The starting design was a 115-residue nanobody (VHH) set against a TlpA family protein disulfide reductase from Myroides.

Target sequence: MGDKLPEFKGFTPEDKELTLSSFLEGKKLVLVDVWASWCGPCRQENPNVVKTYEDYHKLGFDIIGYSLDKDKVAWVKAIAADKLTWAQVSNLQFWKDPIVADYGIQGIPANYLIDGNGVIVAMDLRGNELGEKIKELLVK

Starting nanobody: QVQLVESGGGLVQAGGSLRLSCAASGFTDDDYYAAWYRQAPGKEREWVAAINGPARSTKYADSVKGRFTISRDNAKNTVYLQMNSLKPEDTAVYYCYVYPDGEYWGQGTQVTVSA

Predicted complex (target, then binder):
């Protein structure tokens, strides 16, 4: 908390390379959402993340999803089913994905709310806490 | 190839306890994701508890938090759900789910909680 989130690199479903630093250009507040199609609690939270995106995107909130999937078809199907319309990347490496070691991830869901400089302002927000924190930071 | 055999379900009075077991075979990874789901009559299958990969961190649905505990015994390759303080609304078919390198489901075990 208060530290800069480490860099990552991943590939979109269209096989385009995307880095955290490049995604952050011009952004005010970003949620890095580490999830997977096979993760029950991740899928259960996704509708709330969608609502939060709809409520705050125009106010400067954005999301980048980082998936620990192994299977691209399952990953893309879950994106469509759960309506995760924001930027999505994966290296399709499951628990061997570099982000796991680099961020010290012990289980998913995991998320990091960061400012435009990549500084962590909150971690592991879910349910009502997610929207409440974003409202606090962007709206008065 | 992957097989999941659930056991431990049954009829129990409200306030009682059950321990569900899911004996897994057909894979050797010990970092797999495991979870329990349940489906009550006329309802959609819902996630109940999960135990994540290498660190074995656990997650619970709000409706069972504090009452249910998921665990693994790697020597037996078995996933458990300890269900305490059972309520009639916990009545459902409980399904074991594992993700070693693909998705696998058990056949389900009935849990019935009488008032």
């Amino acid at each position: 908390m208060g530290d800069k989130l480490p860099e990552f690199k991943g590939f979109t479903p269209e096989d385009k390379e995307l880095t955290l630093s490049s995604f952050l250009e011009g952004k005010k507040l970003v949620l890095v959402d580490v999830w997977a199609s096979w993760c029950g609690p991740c899928r259960q939270e996704n509708p709330n993340v969608v609502k939060t995106y709809e409520d705050y995107h125009k106010l400067g909130f954005d999301i980048i999803g980082y998936s620990l999937d192994k299977d691209k078809v399952a990953w893309v199907k879950a994106i469509a089913a759960d309506k995760l319309t924001w930027a999505q990347v994966s290296n399709l490496q499951f628990w061997k994905d570099p982000i796991v070691a680099d961020y010290g991830i012990q289980g998913i869901p995991a998320n990091y709310l960061i400012d435009g400089n990549g500084v962590i302002v909150a971690m592991d927000l879910r349910g009502n806490e997610l929207g409440e924190k974003i409202k606090e930071l962007l709206v008065k | 190839q992957v097989q999941l055999v659930e056991s431990g379900g049954g009829l129990v009075q409200a306030g009682g306890s059950l321990r569900l077991s899911c004996a897994a075979s057909g894979f050797t990874d010990d970092d797999y994701y495991a979870a329990w789901y349940r489906q009550a009559p006329g309802k959609e299958r819902e996630w109940v508890a999960a135990i994540n990969g290498p660190a074995r961190s656990t997650k619970y649905a709000d409706s069972v938090k504090g009452r249910f505990t998921i665990s693994r015994d790697n020597a037996k390759n078995t996933v458990y759900l300890q269900m305490n303080s059972l309520k009639p609304e916990d009545t459902a078919v409980y399904y074991c789910y594992v993700y070693p390198d693909g998705e696998y489901w058990g056949q389900g075990t009935q849990v019935t909680v009488s008032a």

All structures and effects described here come from computation, not from experiment. Residues are numbered sequentially along each chain, without an antibody numbering scheme.

The nanobody sat on a site made mostly of loops. In CDR1, its Tyr33 lay against target Trp38 and Cys39 and hydrogen-bonded to the backbone of Gly40. In CDR2, Asn52 touched target Trp95 and Gly107 and hydrogen-bonded to the backbone of Ile108, while Pro54 and Ala55 met target Trp95 and Gln106, respectively. In CDR3, Tyr99 rested on target Trp38 and Phe94, and the backbone of Pro100 hydrogen-bonded to target Lys70. From the framework, Trp47 covered target Gly40, Pro41 and Gln44, and Asp62 formed a salt bridge with target Arg126, which also lay near the binder's like-charged Lys65.

Each round mutated the best design so far, called the parent.

## Round 1: Lys59Leu

With Lys59Leu, the binder was predicted to bind much as before. This framework position touched target Pro41 as either lysine or leucine. Proline offers a nonpolar ring, which the hydrocarbon part of lysine probably served about as well as leucine did. The parent kept Lys59.

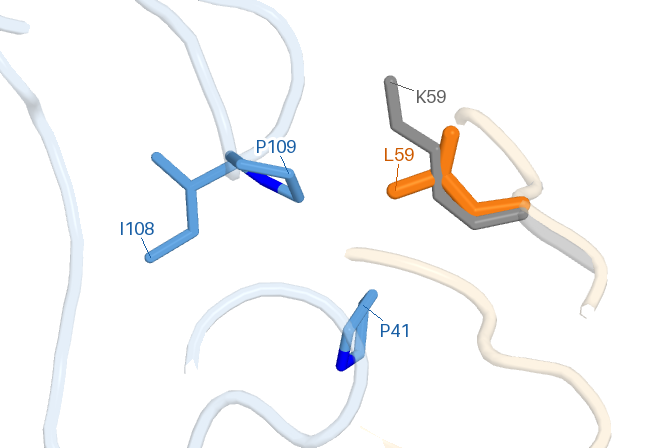
Lys59Leu near target Pro41, Ile108 and Pro109, with the old side chain gray, the new one orange and the target's residues blue. These views use one predicted model apiece and draw its polar contacts as dashes; only those that persist from model to model count as bonds in the text.

## Round 2: Tyr33Thr and Tyr99Ala

What Tyr33Thr and Tyr99Ala did together was sharply reduce predicted binding. In the parent, both tyrosines touched target Trp38, with Tyr33 also reaching target Cys39 and Tyr99 target Phe94. The double mutant could not be placed reliably. Losing both rings plausibly left Trp38 poorly covered, although neither mutation can be blamed individually. Both were discarded.

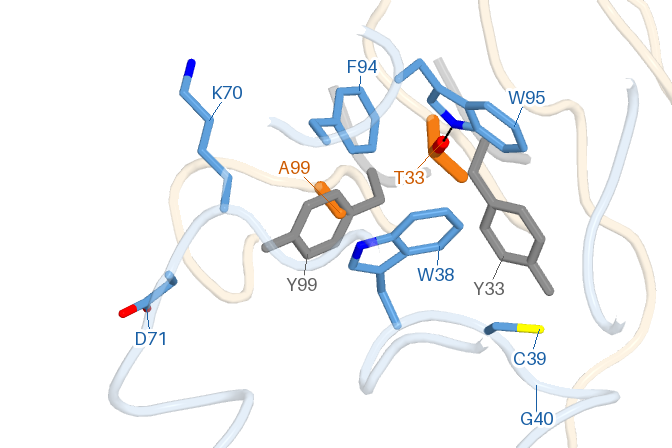
Tyr33Thr and Tyr99Ala among target residues including Trp38, Cys39, Lys70 and Phe94.

## Round 3: Tyr97Ile

Taken on its own, Tyr97Ile appeared to disfavor binding in the model. Tyr97 of CDR3 had only grazed target Trp38, yet with isoleucine the binder's placement became uncertain. So light a contact hardly explains the loss; the ring may have helped support CDR3. Tyr97 stayed.

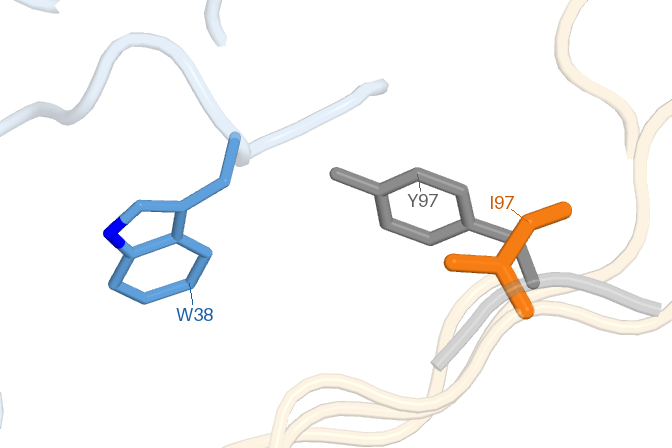
Tyr97Ile beside target Trp38.

## Round 4: Gly102Arg

Gly102Arg registered as a predicted improvement on the parent. Neither glycine nor arginine held a consistent contact with the target from this CDR3 position, so the contacts do not explain the gain. Glycine is unusually flexible, and replacing it may have steadied the loop. The mutation was carried forward.

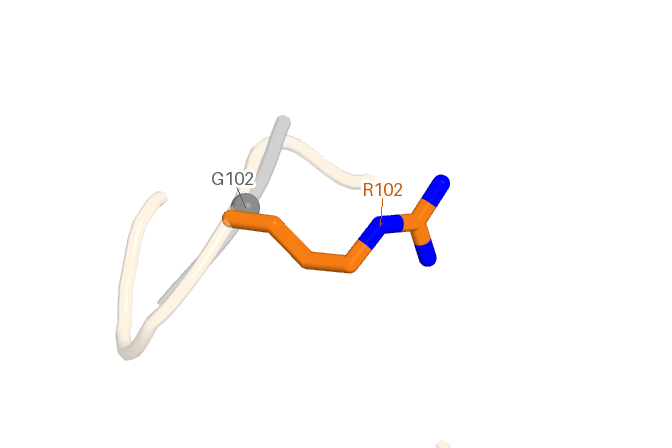
Gly102Arg, with no target residue near enough to be drawn.

## Round 5: Asn52Thr

The Asn52Thr variant was expected to be less able to bind the target. Asn52 had touched target Trp95 and Gly107 and hydrogen-bonded to the Ile108 backbone, whereas the mutant gave no dependable arrangement. Threonine is shorter and branches next to the main chain, so it may have been unable to reach into this site. It was dropped.

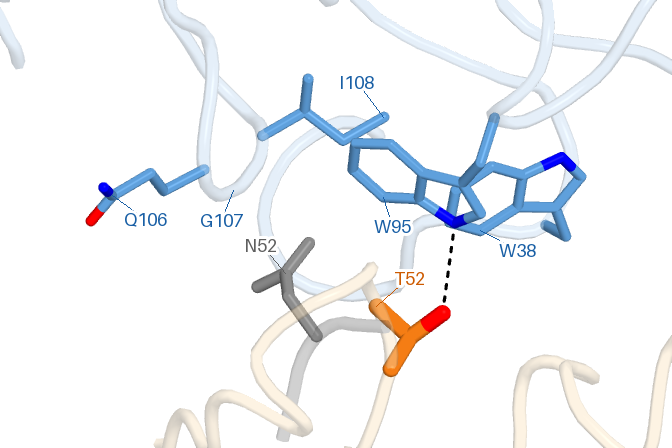
Asn52Thr with target Trp38, Trp95, Gln106, Gly107 and Ile108.

## Round 6: Ser57Val

The binder bearing Ser57Val underperformed the parent in the predictions. In CDR2, valine made fuller contact with target Gln106 and Gly107, which serine had only brushed. However, binder Asn52 lost both its contact with target Gly107 and its hydrogen bond to Ile108, and binder Trp47 parted from target Gln44. The local gain seemed to cost more elsewhere, and the parent was retained.

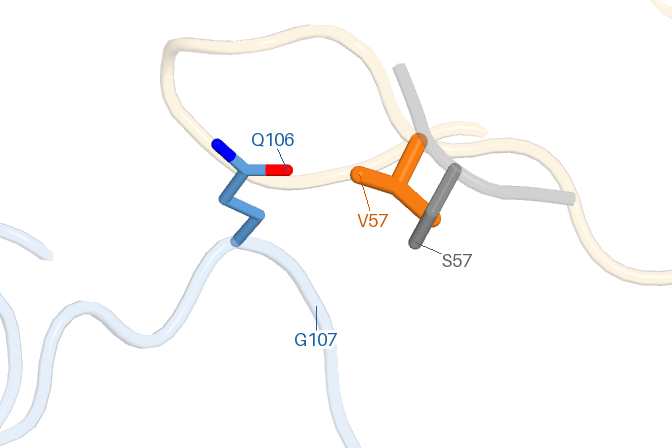
Ser57Val next to target Gln106 and Gly107.

## Round 7: Tyr33Phe

With Tyr33Phe, the binder was predicted to bind more tightly. Removing the hydroxyl removed the hydrogen bond to the backbone of target Gly40, but the ring stayed on Trp38 and Cys39 and now met Pro41 too. Binder Asp31 also gained a contact with target Trp95. A polar group must shed water to enter an interface, and this hydrogen bond may not have repaid that cost. The variant became the parent.

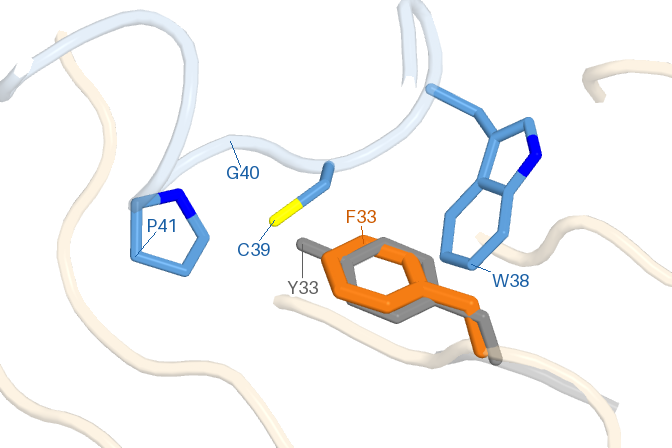
Tyr33Phe with target Trp38, Cys39, Gly40 and Pro41.

## Round 8: Tyr99Phe

What Tyr99Phe did, basically, was reduce computed binding. Phenylalanine lay against target Trp38 and Phe94 just as tyrosine had, so the contacts leave the loss unexplained. The hydroxyl perhaps suited the polar surroundings of target Lys70 and Asp71. The same substitution had thus given opposite results at two positions, and Tyr99 was kept.

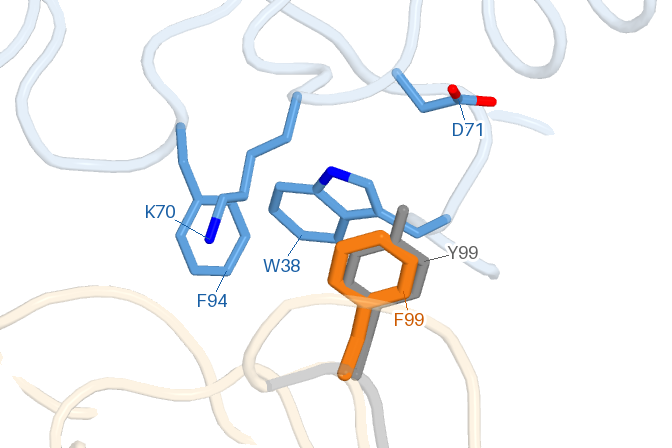
Tyr99Phe among target Trp38, Lys70, Asp71 and Phe94.

## Round 9: Gly53Leu

On its own, Gly53Leu appeared to disfavor modelled binding strongly. Gly53 of CDR2 had just skimmed target Trp95, Gln106 and Gly107, and with leucine no trustworthy complex emerged. There may have been no room for a side chain, or the loop may have needed backbone angles that glycine adopts most easily. The mutation was rejected.

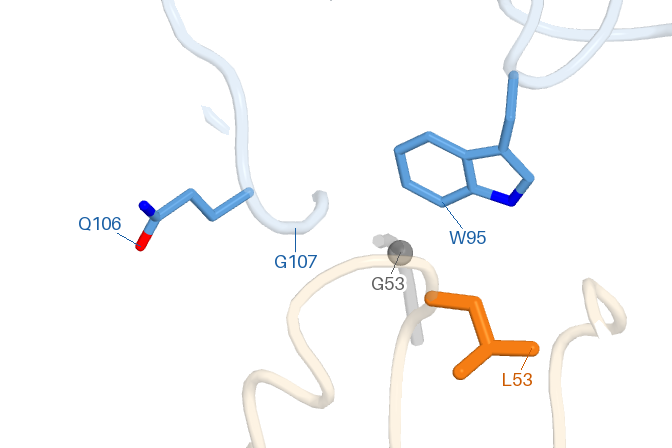
Gly53Leu near target Trp95, Gln106 and Gly107.

## Round 10: Ala55Phe

Ala55Phe amounted to no real change from the parent in predicted binding. The large ring touched target Gln106, as alanine had from this CDR2 position, and binder Asp62 regained its salt bridge to target Arg126. The position seemed to tolerate bulk without rewarding it. Ala55 remained.

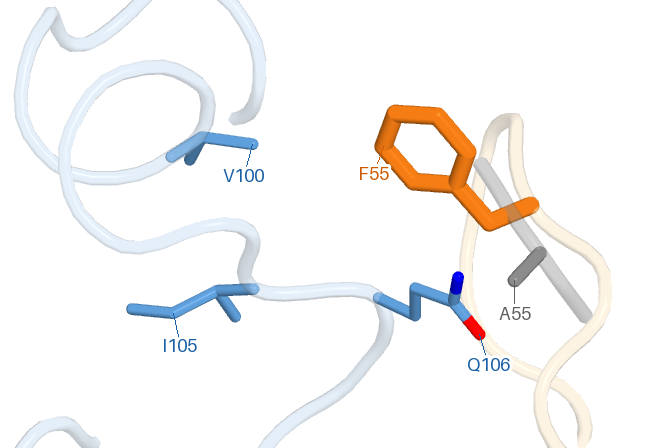
Ala55Phe with target Val100, Ile105 and Gln106.

## Round 11: Asn52Gln

The Asn52Gln variant was predicted to be far better able to bind. Glutamine preserved the contacts with target Trp95 and Gly107 and the hydrogen bond to the Ile108 backbone, and it now nestled against Ile108 as well. Its extra methylene probably gave the same amide a better reach.

Elsewhere, binder Asp29 gained a salt bridge with target Lys70, binder Asp31 stopped leaning on target Trp95, and binder Ala50 and Lys59 left target Pro41. This wider adjustment may have contributed. Gln52 was carried forward.

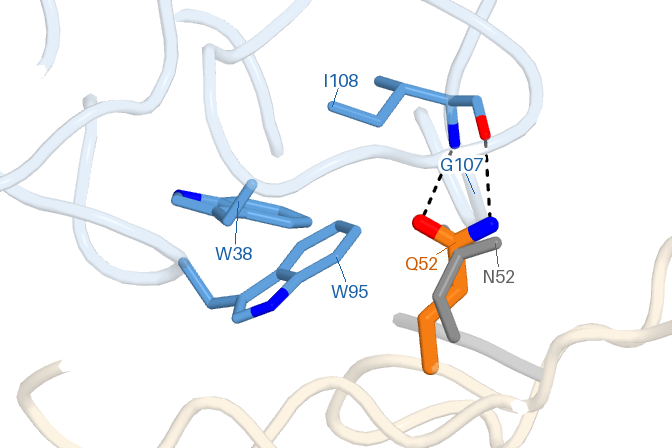
Asn52Gln with target Trp38, Trp95, Gly107 and Ile108.

## Round 12: Asp31Trp

The binder bearing Asp31Trp fell short of the parent in computed binding. The backbone of Asp31 in CDR1 had hydrogen-bonded to target Trp95, but tryptophan found no lasting partner. Although binder Tyr32 picked up a contact with Trp95, the salt bridge from binder Asp29 to target Lys70 disappeared. The bulky ring may have shifted CDR1, and it was not kept.

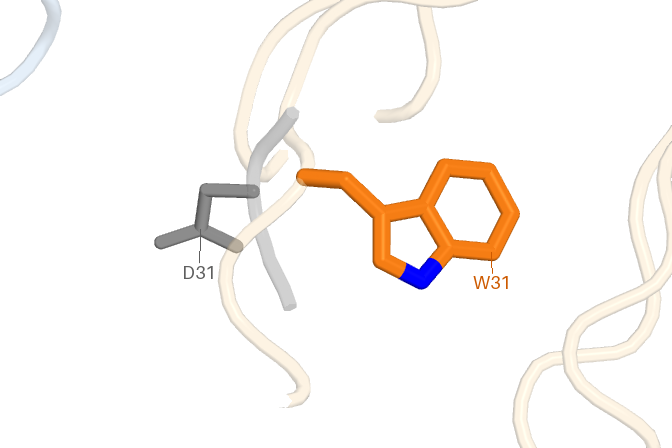
Asp31Trp, with the old binder laid onto the new pose and no target residue close enough to be drawn.

## Round 13: Ser57Leu

With Ser57Leu, the binder was expected to bind much more weakly. Serine in this parent touched target Gln106; leucine added Gly107, but binder Gln52 no longer nestled against target Ile108. As in round 6, enlarging residue 57 came with a loss at residue 52, suggesting that the two competed for room along this target loop. The parent stood.

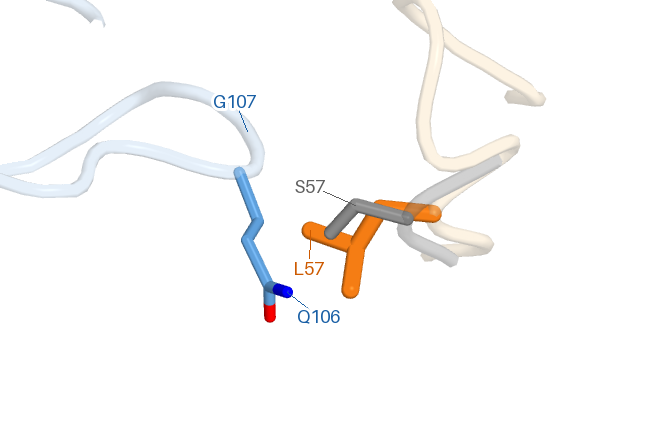
Ser57Leu beside target Gln106 and Gly107.

## Round 14: Gln52Pro

What Gln52Pro did was cut predicted binding severely. Glutamine had engaged target Trp95, Gly107 and Ile108, whereas the proline variant could not be positioned with any certainty. Proline lacks glutamine's reach and constrains the backbone, so it probably left the site unfilled and may have distorted CDR2. Gln52 stayed.

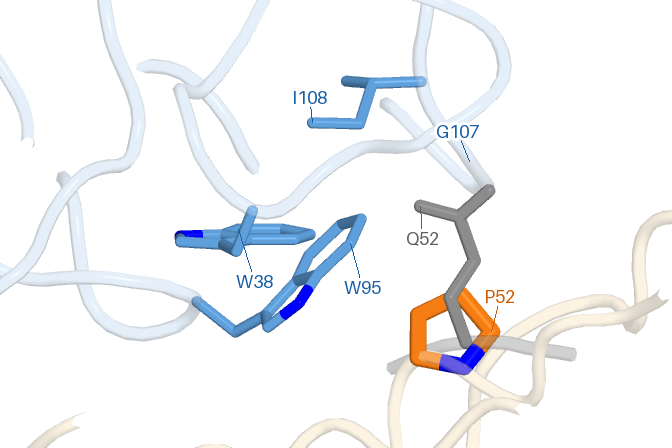
Gln52Pro with target Trp38, Trp95, Gly107 and Ile108.

## Round 15: Gly53Pro

Taken alone, Gly53Pro appeared highly unfavorable for modelled binding. Proline turned a glancing contact with target Trp95 into a fuller one, while binder Pro54 met target Gln106 and binder Ser57 hydrogen-bonded to its backbone. CDR1, however, lost the Asp29 salt bridge to target Lys70 and the Asp31 backbone hydrogen bond to target Trp95. Together with round 9, this suggested that the fit depended on glycine's smallness or flexibility. Gly53 was retained.

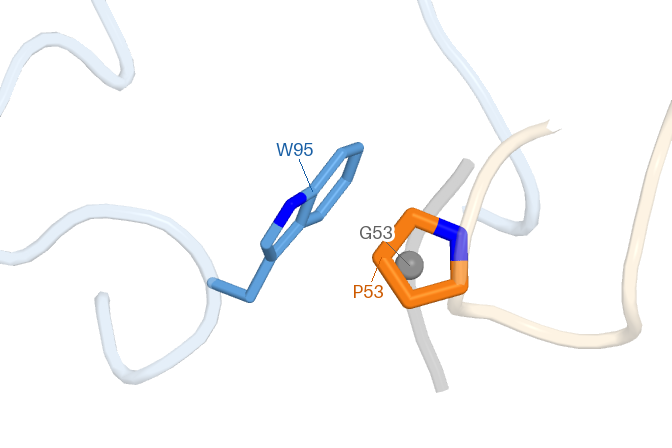
Gly53Pro next to target Trp95.

## Round 16: Pro100Val

Pro100Val came out about level with the parent in the predictions. The hydrogen bond from this CDR3 position to target Lys70 survived, presumably because it used the binder's backbone. The salt bridge between binder Asp29 and Lys70 was lost at little apparent cost, which cautions against blaming that bridge alone for rounds 12 and 15. The parent kept Pro100.

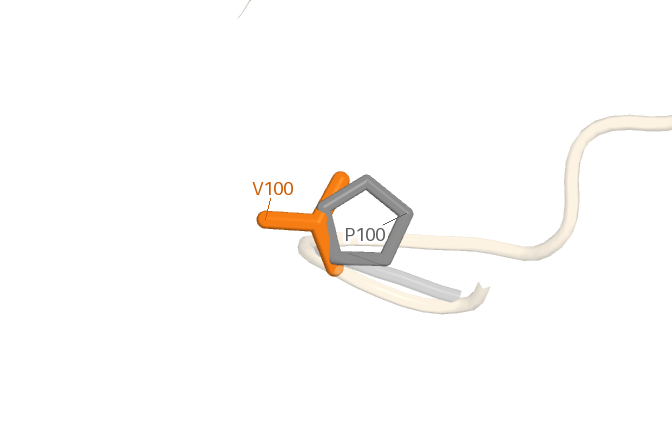
Pro100Val, with no target residue close enough to be shown.

## Round 17: Phe33His and Ser57Val

The variant with Phe33His and Ser57Val was computed to be better able to bind. Where phenylalanine had touched target Trp38 and Cys39, histidine touched Trp38 and Phe94 and hydrogen-bonded to the Trp38 backbone. Valine, like serine, met target Gln106.

Binder Tyr97 also settled against target Trp38, and binder Tyr99 gained hydrogen bonds to target Asp69 and the Lys70 backbone. In exchange, binder Asp31 lost its hydrogen bond to target Trp95, and binder Gln52 left target Trp95 and Gly107. Histidine's flat, polar ring may suit a site that offers both aromatic surfaces and backbone partners. However, neither mutation was tested alone on this parent, so the credit belongs to the pair. Both were carried forward.

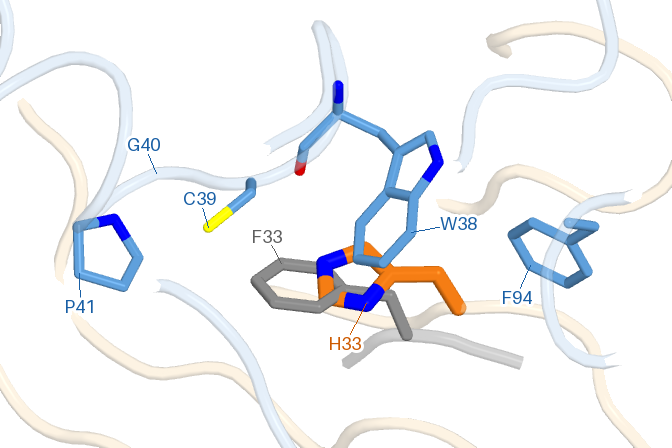
Phe33His with target Trp38, Cys39, Gly40, Pro41 and Phe94.

## Round 18: Gln52Met

The binder bearing Gln52Met was predicted to perform like the parent. Glutamine had touched target Trp38 and Ile108 and hydrogen-bonded to the Ile108 backbone. Methionine made no such bond but lay against target Trp95, Gly107 and Ile108. A long, unbranched side chain could apparently make up for the bond through nonpolar contact. Gln52 was kept.

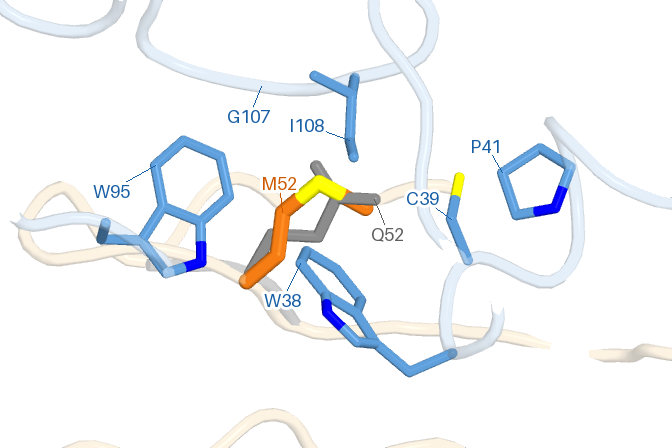
Gln52Met among target residues including Trp38, Trp95, Gly107 and Ile108.

## The final design and what the target wants

The best design came from round 17 and was predicted to bind far better than the start. It differed by Tyr33His, Asn52Gln, Ser57Val and Gly102Arg, and its interface was modelled with confidence.

Final nanobody: QVQLVESGGGLVQAGGSLRLSCAASGFTDDDYHAAWYRQAPGKEREWVAAIQGPARVTKYADSVKGRFTISRDNAKNTVYLQMNSLKPEDTAVYYCYVYPDREYWGQGTQVTVSA

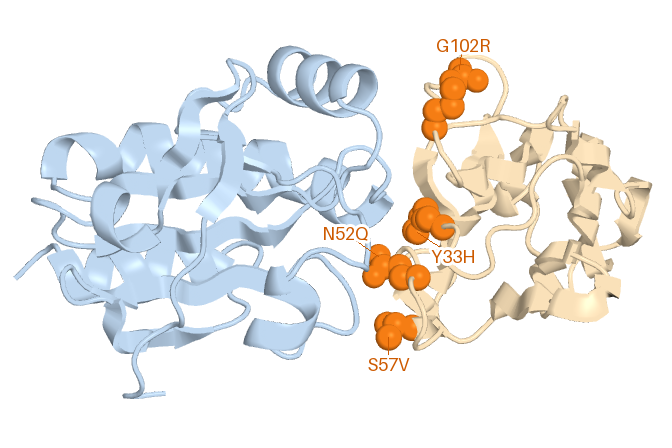
The whole final complex, with the target pale blue, the binder pale orange and the side chains that differ from the start shown as orange spheres.

The predictions favored aromatic rings around target Trp38 and Phe94, supplied by binder positions 33, 97 and 99. At 33, phenylalanine beat tyrosine, and histidine did better still when paired with Val57. Tyrosine was preferred to isoleucine at 97 and to phenylalanine at 99, where it finally hydrogen-bonded to target Asp69 and the backbones of Lys70 and Asp71. Arginine was favored over glycine at 102 and touched target Asp71 in the final complex, although its benefit appeared before that contact did.

Facing target Ile108, the predictions favored a long, unbranched side chain at binder position 52, either glutamine or methionine, followed by glycine at 53. Binder Trp47 and Pro54 covered target Pro41 and Trp95, respectively, but were never varied. Positions 55, 59 and 100 each tolerated the one substitution tried.

The changes to avoid, by these predictions, were stripping the rings around target Trp38, putting threonine or proline at 52, replacing Gly53, and placing tryptophan at 31 or leucine at 57. Even valine at 57 was unfavorable when tried alone on an earlier parent. Extra contact at one position was a poor guide to predicted binding when neighboring residues lost theirs.